An aspartate on a helix, flanked by hydrophobic side chains, lies at the heart of this site on the stage 0 sporulation protein A homolog from Bacillota. The binder is a nanobody, numbered sequentially along its chain rather than by an antibody scheme. Every structure and binding outcome here is computed, not measured.

Target: MNIALCAAFLEEDIWESRLLAATFPQKFEITECNSPRGLLSMLELKPFSLLVIVLNGVAGLEAVRQLRQKAPDVPILWISDEDYSLFGYQYHVNRFLRRPVSDMELREAITSCLPMGKEGVENEKNCIM

Starting nanobody: EVQVVESGGGLVQPGGSLRLSCAASGFSLSSPRAIVGWYRQAPGNQHERVAIILVFGYTKYPDSVKGRFTISRDNAKNTGYLQMNSLKSEDTAVYYCAAVQLGDDPTRYWGQGTQVTVSS

Predicted structure:
């Protein structure tokens, strides 16, 4: 299973480590996408089980808008510094979290967005609101 | 209170080797929540990450240095290292160590930088 991570330079290592810790012991491949444009291109090359967008301000909003337009069905976890929860609803993101995000919140958000949490169980939730 | 200090930079000929050190104080590099990374900046260029140790000990290198650079840490000395082999003129830069303590609001601590010059 592949997770795409789009975060600002110097934050990518932090969030990749947090994702690795949050998904332990499940093995995921995490692909760092240096920019929203790079992620849009990668969507054409391989499937992702989850898109994790960690971008502050309007840059994050524009990235989510474009990603949802290109990938209507891929789960999105959106993390930002501002409360964009209304736009998260508008663009059908699976989970929006406002920073700071605890490790527990991150684990819960990822687990609810990943298909593995549905294996063998009729679970009506992809993400917890 | 938290400090990281680089050392080991200098002048070296192409094909040579250097080992950079990153001594940490007030912060444990062996913590499972610690990240250690090496970055460089040449004049006129943007910063480049050249090596990183993530949680669980995963390491990553960009293609420009993969196979030539090795990041490591010595928990007993609370020190990170960057072994640089087969150095090229393109490796000339100021090298920075950065350490991060993960958490809800992680903090990144930078060293002052150490110059590496690869020149004949």
């Amino acid at each position: 299973m592949n997770i795409a991570l789009c975060a600002a330079f110097l934050e990518e290592d932090i969030w990749e480590s947090r994702l690795l810790a949050a998904t332990f012991p499940q093995k995921f491949e995490i692909t760092e996408c240096n920019s929203p444009r790079g992620l849009l291109s990668m969507l054409e090359l391989k499937p992702f089980s989850l898109l994790v967008i960690v971008l502050n301000g309007v840059a994050g909003l524009e990235a989510v808008r474009q990603l949802r337009q290109k990938a209507p069905d891929v789960p999105i976890l959106w993390i930002s510094d501002e409360d964009y929860s209304l736009f998260g609803y508008q663009y059908h993101v699976n989970r929006f979290l406002r920073r700071p995000v605890s490790d527990m919140e991150l684990r819960e958000a990822i687990t609810s967005c990943l298909p593995m949490g549905k294996e063998g169980v009729e679970n009506e939730k992809n993400c917890i609101m | 209170e938290v400090q990281v200090v680089e050392s080991g930079g200098g002048l070296v000929q192409p094909g040579g080797s250097l080992r950079l050190s990153c001594a940490a104080s007030g912060f444990s590099l062996s913590s499972p929540r610690a990240i250690v990374g090496w970055y460089r900046q040449a004049p006129g260029n943007q910063h480049e990450r050249v090596a990183i140790i993530l949680v669980f000990g995963y390491t990553k290198y960009p293609d420009s240095v993969k196979g030539r650079f090795t990041i490591s840490r010595d928990n007993a000395k609370n020190t990170g290292y960057l072994q640089m082999n087969s150095l090229k003129s393109e490796d000339t830069a100021v090298y920075y160590c950065a350490a991060v303590q993960l958490g809800d609001d992680p903090t990144r601590y930078w060293g002052q930088g150490t110059q590496v010059t690869v020149s004949s």

Each candidate changes the parent sequence, meaning the best nanobody so far, and replaces it only if predicted to bind better.

What is the verdict on I to F at position 35, I to V at 52 and V to A at 100? On the target, these positions touch D13, I14 and S17; D13; and I14, respectively.

Prediction: Detrimental. Binder F35 loses target S17, and binder R108 loses its salt bridge to target D13. Resizing these side chains may disturb the fit against the helix, though no single change can be blamed.

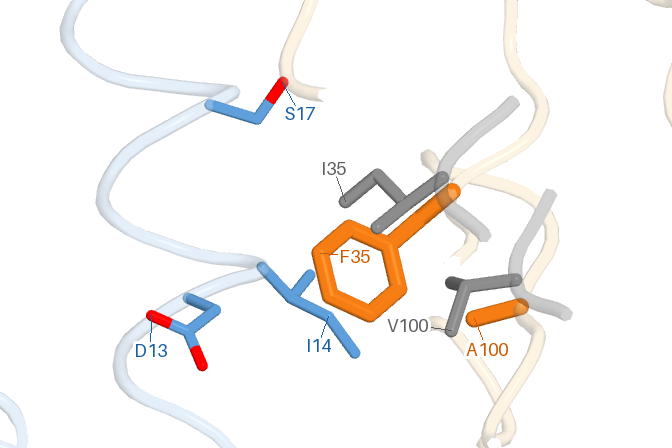
I to F at 35 and V to A at 100 near target D13, I14 and S17, with old side chains gray, new ones orange and target residues blue. Each close-up shows one of several predicted models, with close polar atoms joined by dashes; some don't hold up in repeat predictions, and the text doesn't count them.

Is affinity likely gained or lost with I to L at position 35, I to P at 52 and Y to F at 58? Both isoleucines touch target D13, and the tyrosine meets target L20.

Prediction: Likely a large loss. No reliable complex emerges. Proline, lacking a backbone NH, may disrupt the strand leading into CDR2.

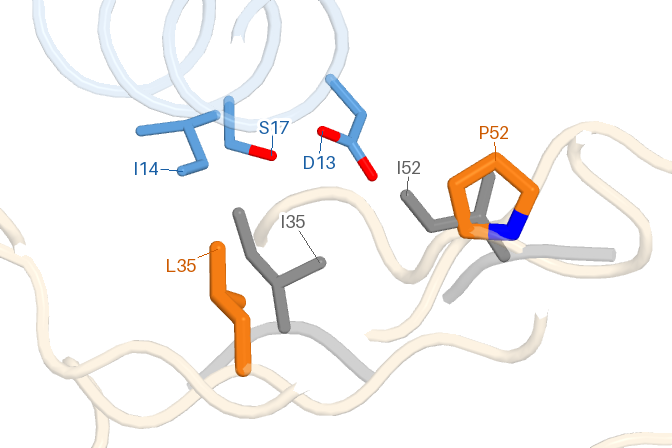
I to L at 35 and I to P at 52 near target D13, I14 and S17.

Before I order it, does a candidate with L to I at position 54 and V to I at 55 bind better or worse? The leucine touches target D13 and E16. The valine touches target L20 and S17, hydrogen-bonding to the latter through its backbone.

Prediction: Better, and both CDR2 changes are kept. Binder I54 retains only target E16, while I55 keeps its packing without the hydrogen bond. These contacts do not explain the gain.

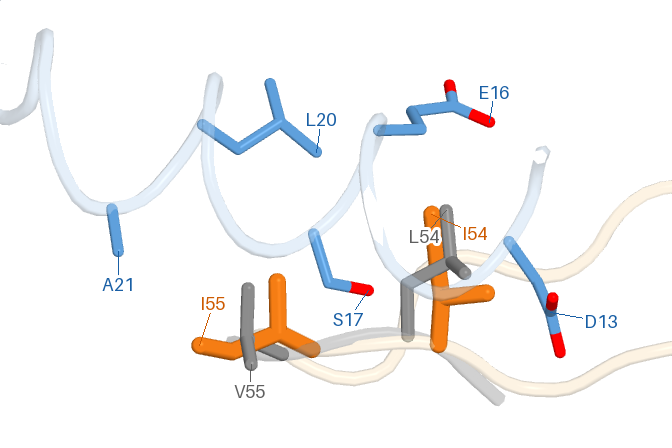
L to I at 54 and V to I at 55 near target E16, S17 and L20.

Which way does affinity shift with Y to W at position 58 and K to N at 60? The tyrosine rests on target L20, and the lysine forms salt bridges with target E16 and E32.

Prediction: Sharply downward. The tryptophan still meets target L20, but the asparagine only grazes target E16. Removing a positive charge from this acidic patch is the likely cause.

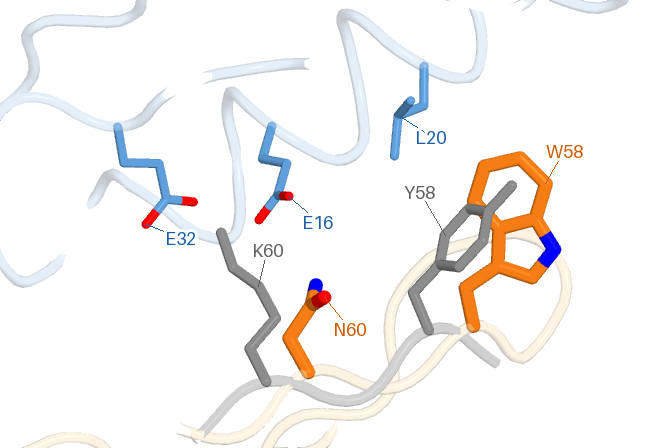
K to N at 60 and Y to W at 58 near target E16, L20 and E32.

Would S to G at position 30 and I to L at 54 hurt binding? The CDR1 serine has no lasting contact, and the isoleucine touches target E16.

Prediction: No, likely no real effect. The glycine stays clear, and the leucine reaches target D13, E16 and L20. Either isomer seems acceptable at 54, suggesting that position 55 drove the earlier gain.

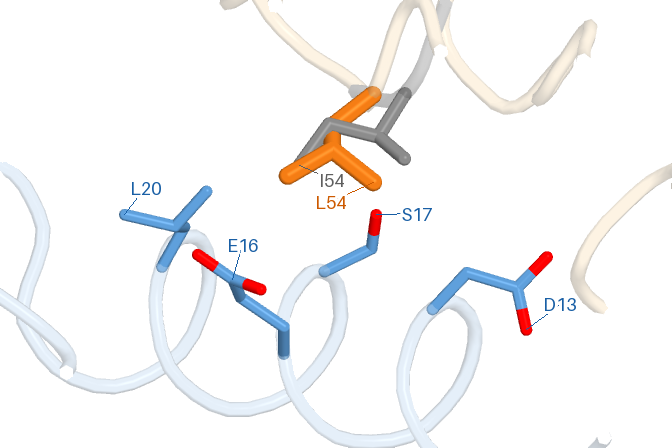
I to L at 54 near target D13, E16 and L20.

What is the verdict on I to Q at position 55, F to V at 56, K to I at 60 and R to Y at 108? The first pair covers target S17, L20, A21 and F24. The lysine pairs with target E16 and E32, the arginine with target D13.

Prediction: Strongly detrimental. The binder cannot be placed with confidence, plausibly because hydrophobic cover and charge pairing are stripped together.

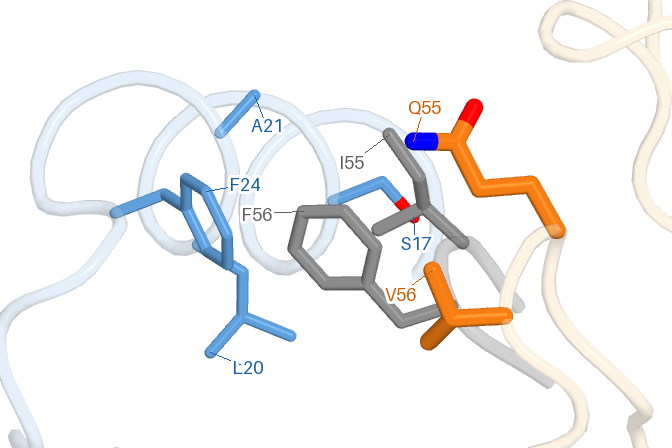
F to V at 56 and I to Q at 55, laid onto the parent's pose near target S17, L20, A21 and F24.

Is affinity likely gained or lost with I to F at position 52, Y to W at 58, P to A at 106 and R to K at 108? The first three touch target D13, L20 and I14, respectively. The arginine bonds to target D13 and the L10 backbone.

Prediction: Neither; affinity probably holds. The new rings and the lysine keep their predecessors' partners, and the lysine picks up target I14 as the alanine leaves it. Tryptophan thus seems tolerable at 58, further implicating position 60 in the earlier drop.

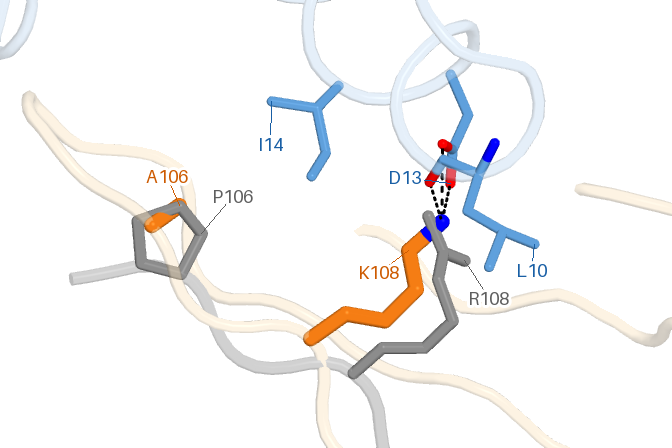
R to K at 108 and P to A at 106 near target L10, D13 and I14.

If I order F to I at position 56 with R to Q at 108, should I expect better or worse binding? The ring lies against target L20, A21 and F24, while the arginine holds target L10 and D13.

Prediction: Much worse. No dependable binding mode appears. Isoleucine may cover the patch poorly, and glutamine cannot form a salt bridge.

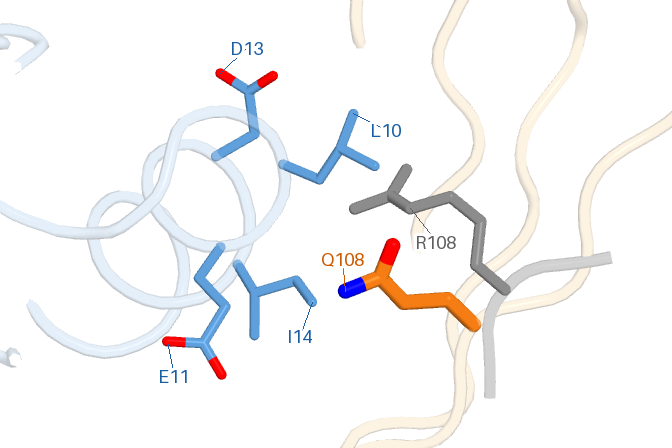
R to Q at 108 near target L10 and D13.

Which way does affinity move with I to N at position 54, I to G at 55, F to Y at 56 and K to Y at 60? These CDR2 residues span target E16, S17, L20, A21, F24 and E32.

Prediction: Steeply downward. The binder's placement is uncertain. Reduced nonpolar surface and the missing lysine charge could both contribute.

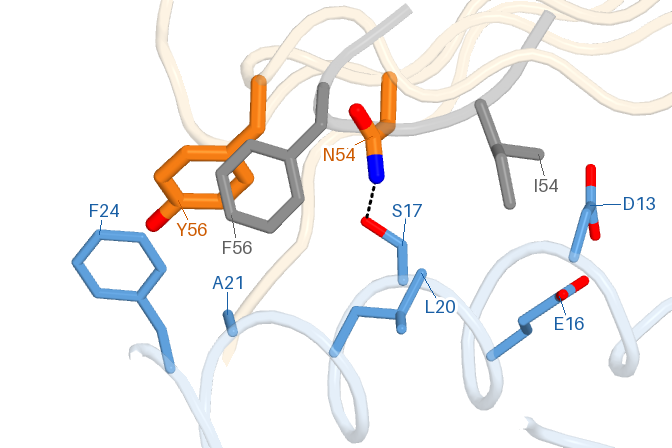
I to N at 54 and F to Y at 56 near target E16, L20 and F24.

Would G to D at position 57, D to P at 104 and D to E at 105 hurt binding? None of the old residues steadily touches the target.

Prediction: No, probably little effect. In CDR3, the proline meets target V101 and S102 and the glutamate reaches target P100, while binder D57 stays clear. Why the added contacts bring no gain is unclear.

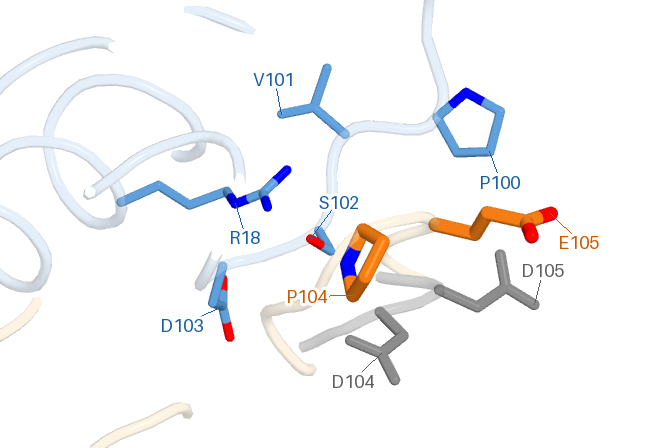
D to P at 104 and D to E at 105 near target P100, V101 and S102, with the old binder laid onto the new pose.

What is the verdict on S to D at position 31 and F to G at 56? The serine has no regular partner, and the phenylalanine contacts target L20, A21 and F24.

Prediction: Detrimental. Neither new residue engages the target. Glycine has no side chain to bury the hydrophobic patch, which probably explains the loss.

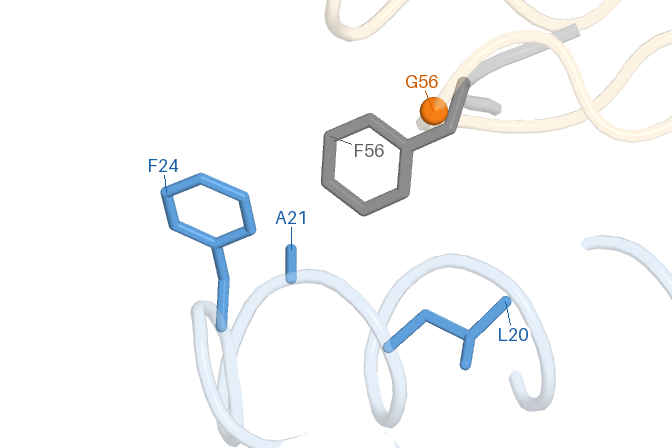
F to G at 56 near target L20, A21 and F24.

Is affinity likely gained or lost with I to L at position 35, Y to R at 58 and D to P at 104? The isoleucine touches target D13 and I14, the tyrosine target L20, and the aspartate nothing consistently.

Prediction: Likely gained, and all three changes carry forward. The leucine meets target I14 and S17, the arginine keeps target L20, and the proline adds target V101 and S102. Target D13 now pairs with binder R49 and K60 instead of R108. Packing and a more positive binder may both help.

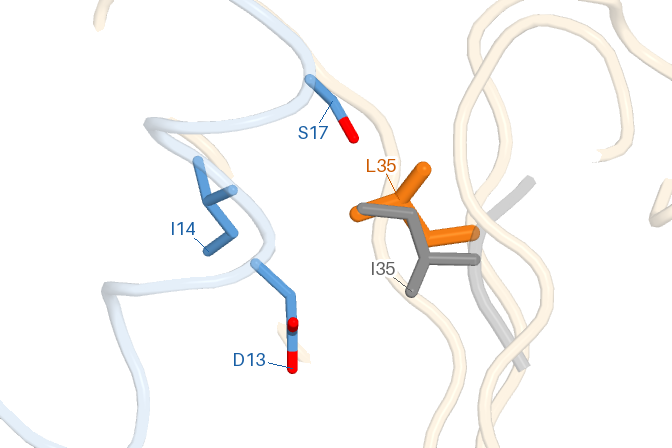
I to L at 35 near target D13, I14 and S17.

I am considering F to H at position 56, V to A at 100 and R to Q at 108. The old residues contact the target's L20 patch, I14 and L10 backbone, respectively. Is binding better or worse?

Prediction: Far worse. No convincing complex forms. A more polar ring, a smaller side chain and a lost charge may weaken separate parts of the interface at once.

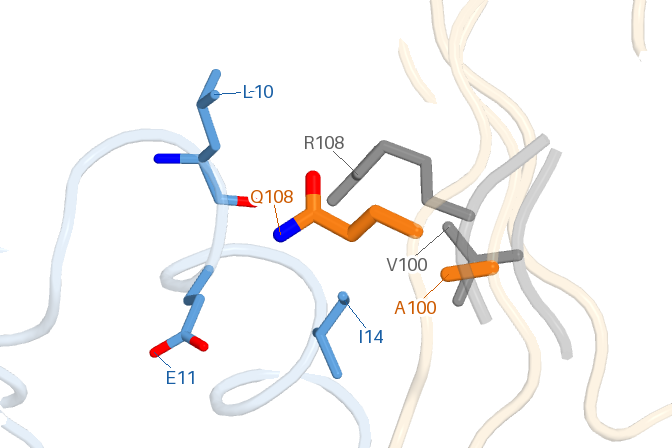
R to Q at 108 and V to A at 100 near target L10, E11 and I14.

Where does affinity go with L to S at position 35, I to H at 54, F to M at 56 and P to D at 104? The first three line the target from I14 to F24, and the proline touches target V101 and S102.

Prediction: Far downward. The modelled arrangement is unreliable, perhaps because polar or flexible side chains replace well-fitted nonpolar ones.

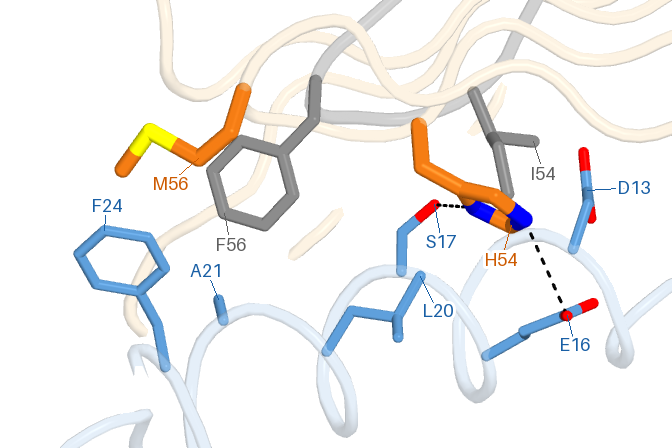
I to H at 54 and F to M at 56 near target E16, L20 and F24.

Would S to D at position 28, R to K at 58, T to I at 59 and D to E at 105 hurt binding? Only the arginine has a steady partner, target L20.

Prediction: No, it should help, and this becomes the parent sequence. Binder K58 forms a salt bridge with target E16, and binder E105 reaches target P100. Positions 28 and 59 stay clear. The salt bridge is a plausible contributor, though no candidate isolates it.

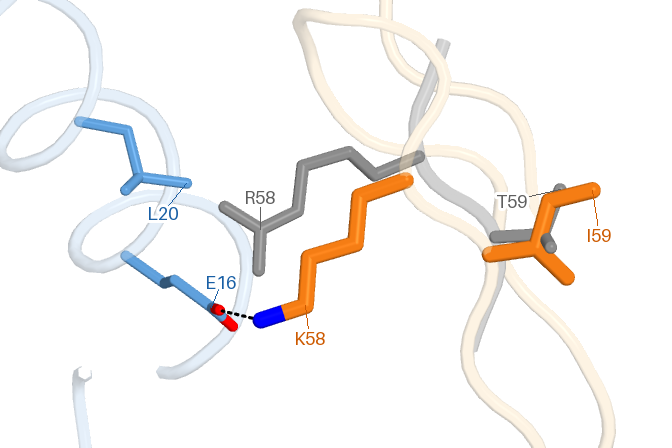
R to K at 58 and T to I at 59, with target E16 and L20.

What is the verdict on I to W at position 55, F to V at 56, E to Y at 105 and P to W at 106? The first pair covers the target's L20 patch, and the others touch target P100 and I14, respectively.

Prediction: Strongly detrimental. Binder W55 extends to target F24, binder W106 adds target E11 and the tyrosine keeps target P100, but the valine loses contact. The backbone hydrogen bond from binder G103 to target R18 also disappears. Added bulk apparently cannot offset these losses.

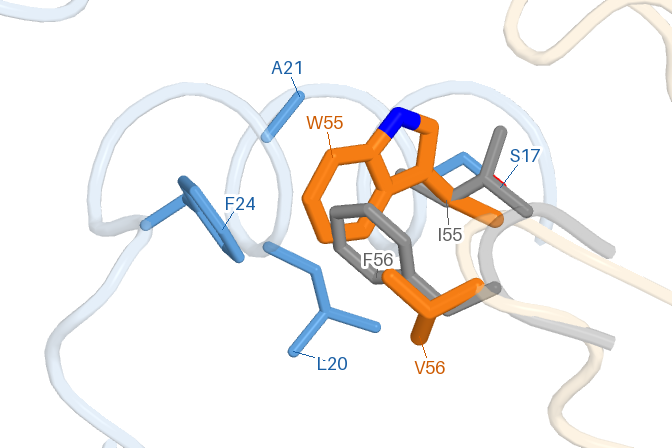
I to W at 55 and F to V at 56 near target L20, A21 and F24.

Is affinity likely gained or lost with I to L at position 52, K to D at 58, V to A at 100 and G to I at 103? Their target partners are D13, E16, I14 and R18, respectively.

Prediction: Likely a heavy loss. No trustworthy pose results. Aspartate could repel target E16, and isoleucine may forbid a backbone shape that glycine allows.

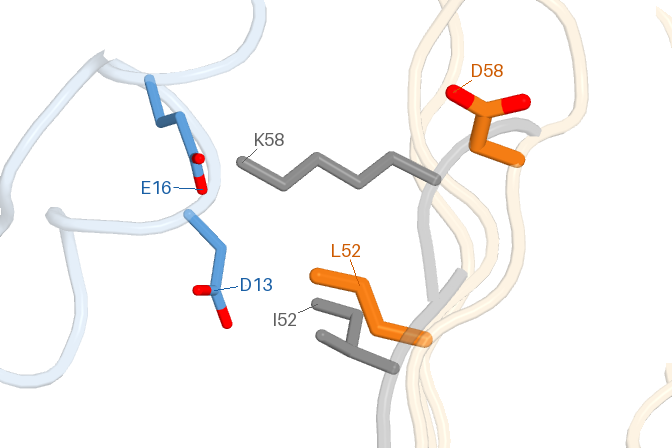
I to L at 52 and K to D at 58 near target D13 and E16.

The best design carries D28, L35, I54, I55, K58, I59, P104 and E105. It has a confidently modelled interface and is predicted to bind far better than the start.

Final nanobody: EVQVVESGGGLVQPGGSLRLSCAASGFDLSSPRALVGWYRQAPGNQHERVAIIIIFGKIKYPDSVKGRFTISRDNAKNTGYLQMNSLKSEDTAVYYCAAVQLGPEPTRYWGQGTQVTVSS

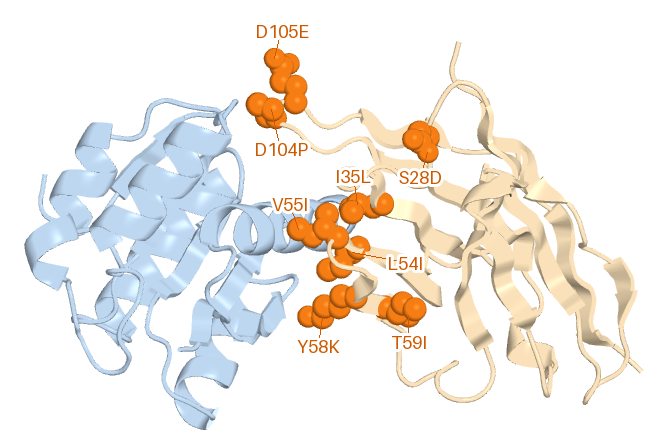
The final complex, with the target pale blue, the binder pale orange and side chains that differ from the start as orange spheres.

The predictions favor hydrophobic cover along the target's helix, with positive charge beside its acidic residues. Binder F56 and I55 suit the patch around target L20, A21 and F24, while binder L35 and V100 cover target I14. Binder R49, K58 and K60 complement target D13, E16 and E32. At position 108, arginine or lysine can hydrogen-bond to the target's L10 backbone. Binder G103 bonds to target R18, and binder P104 and E105 meet the target loop from P100 to S102.

Every candidate that replaces binder F56, shrinks V100 or removes the charge at 60 or 108 is predicted to bind worse, although each also carries other changes. With the same caution, the predictions argue against proline at 52 and an acidic side chain at 58.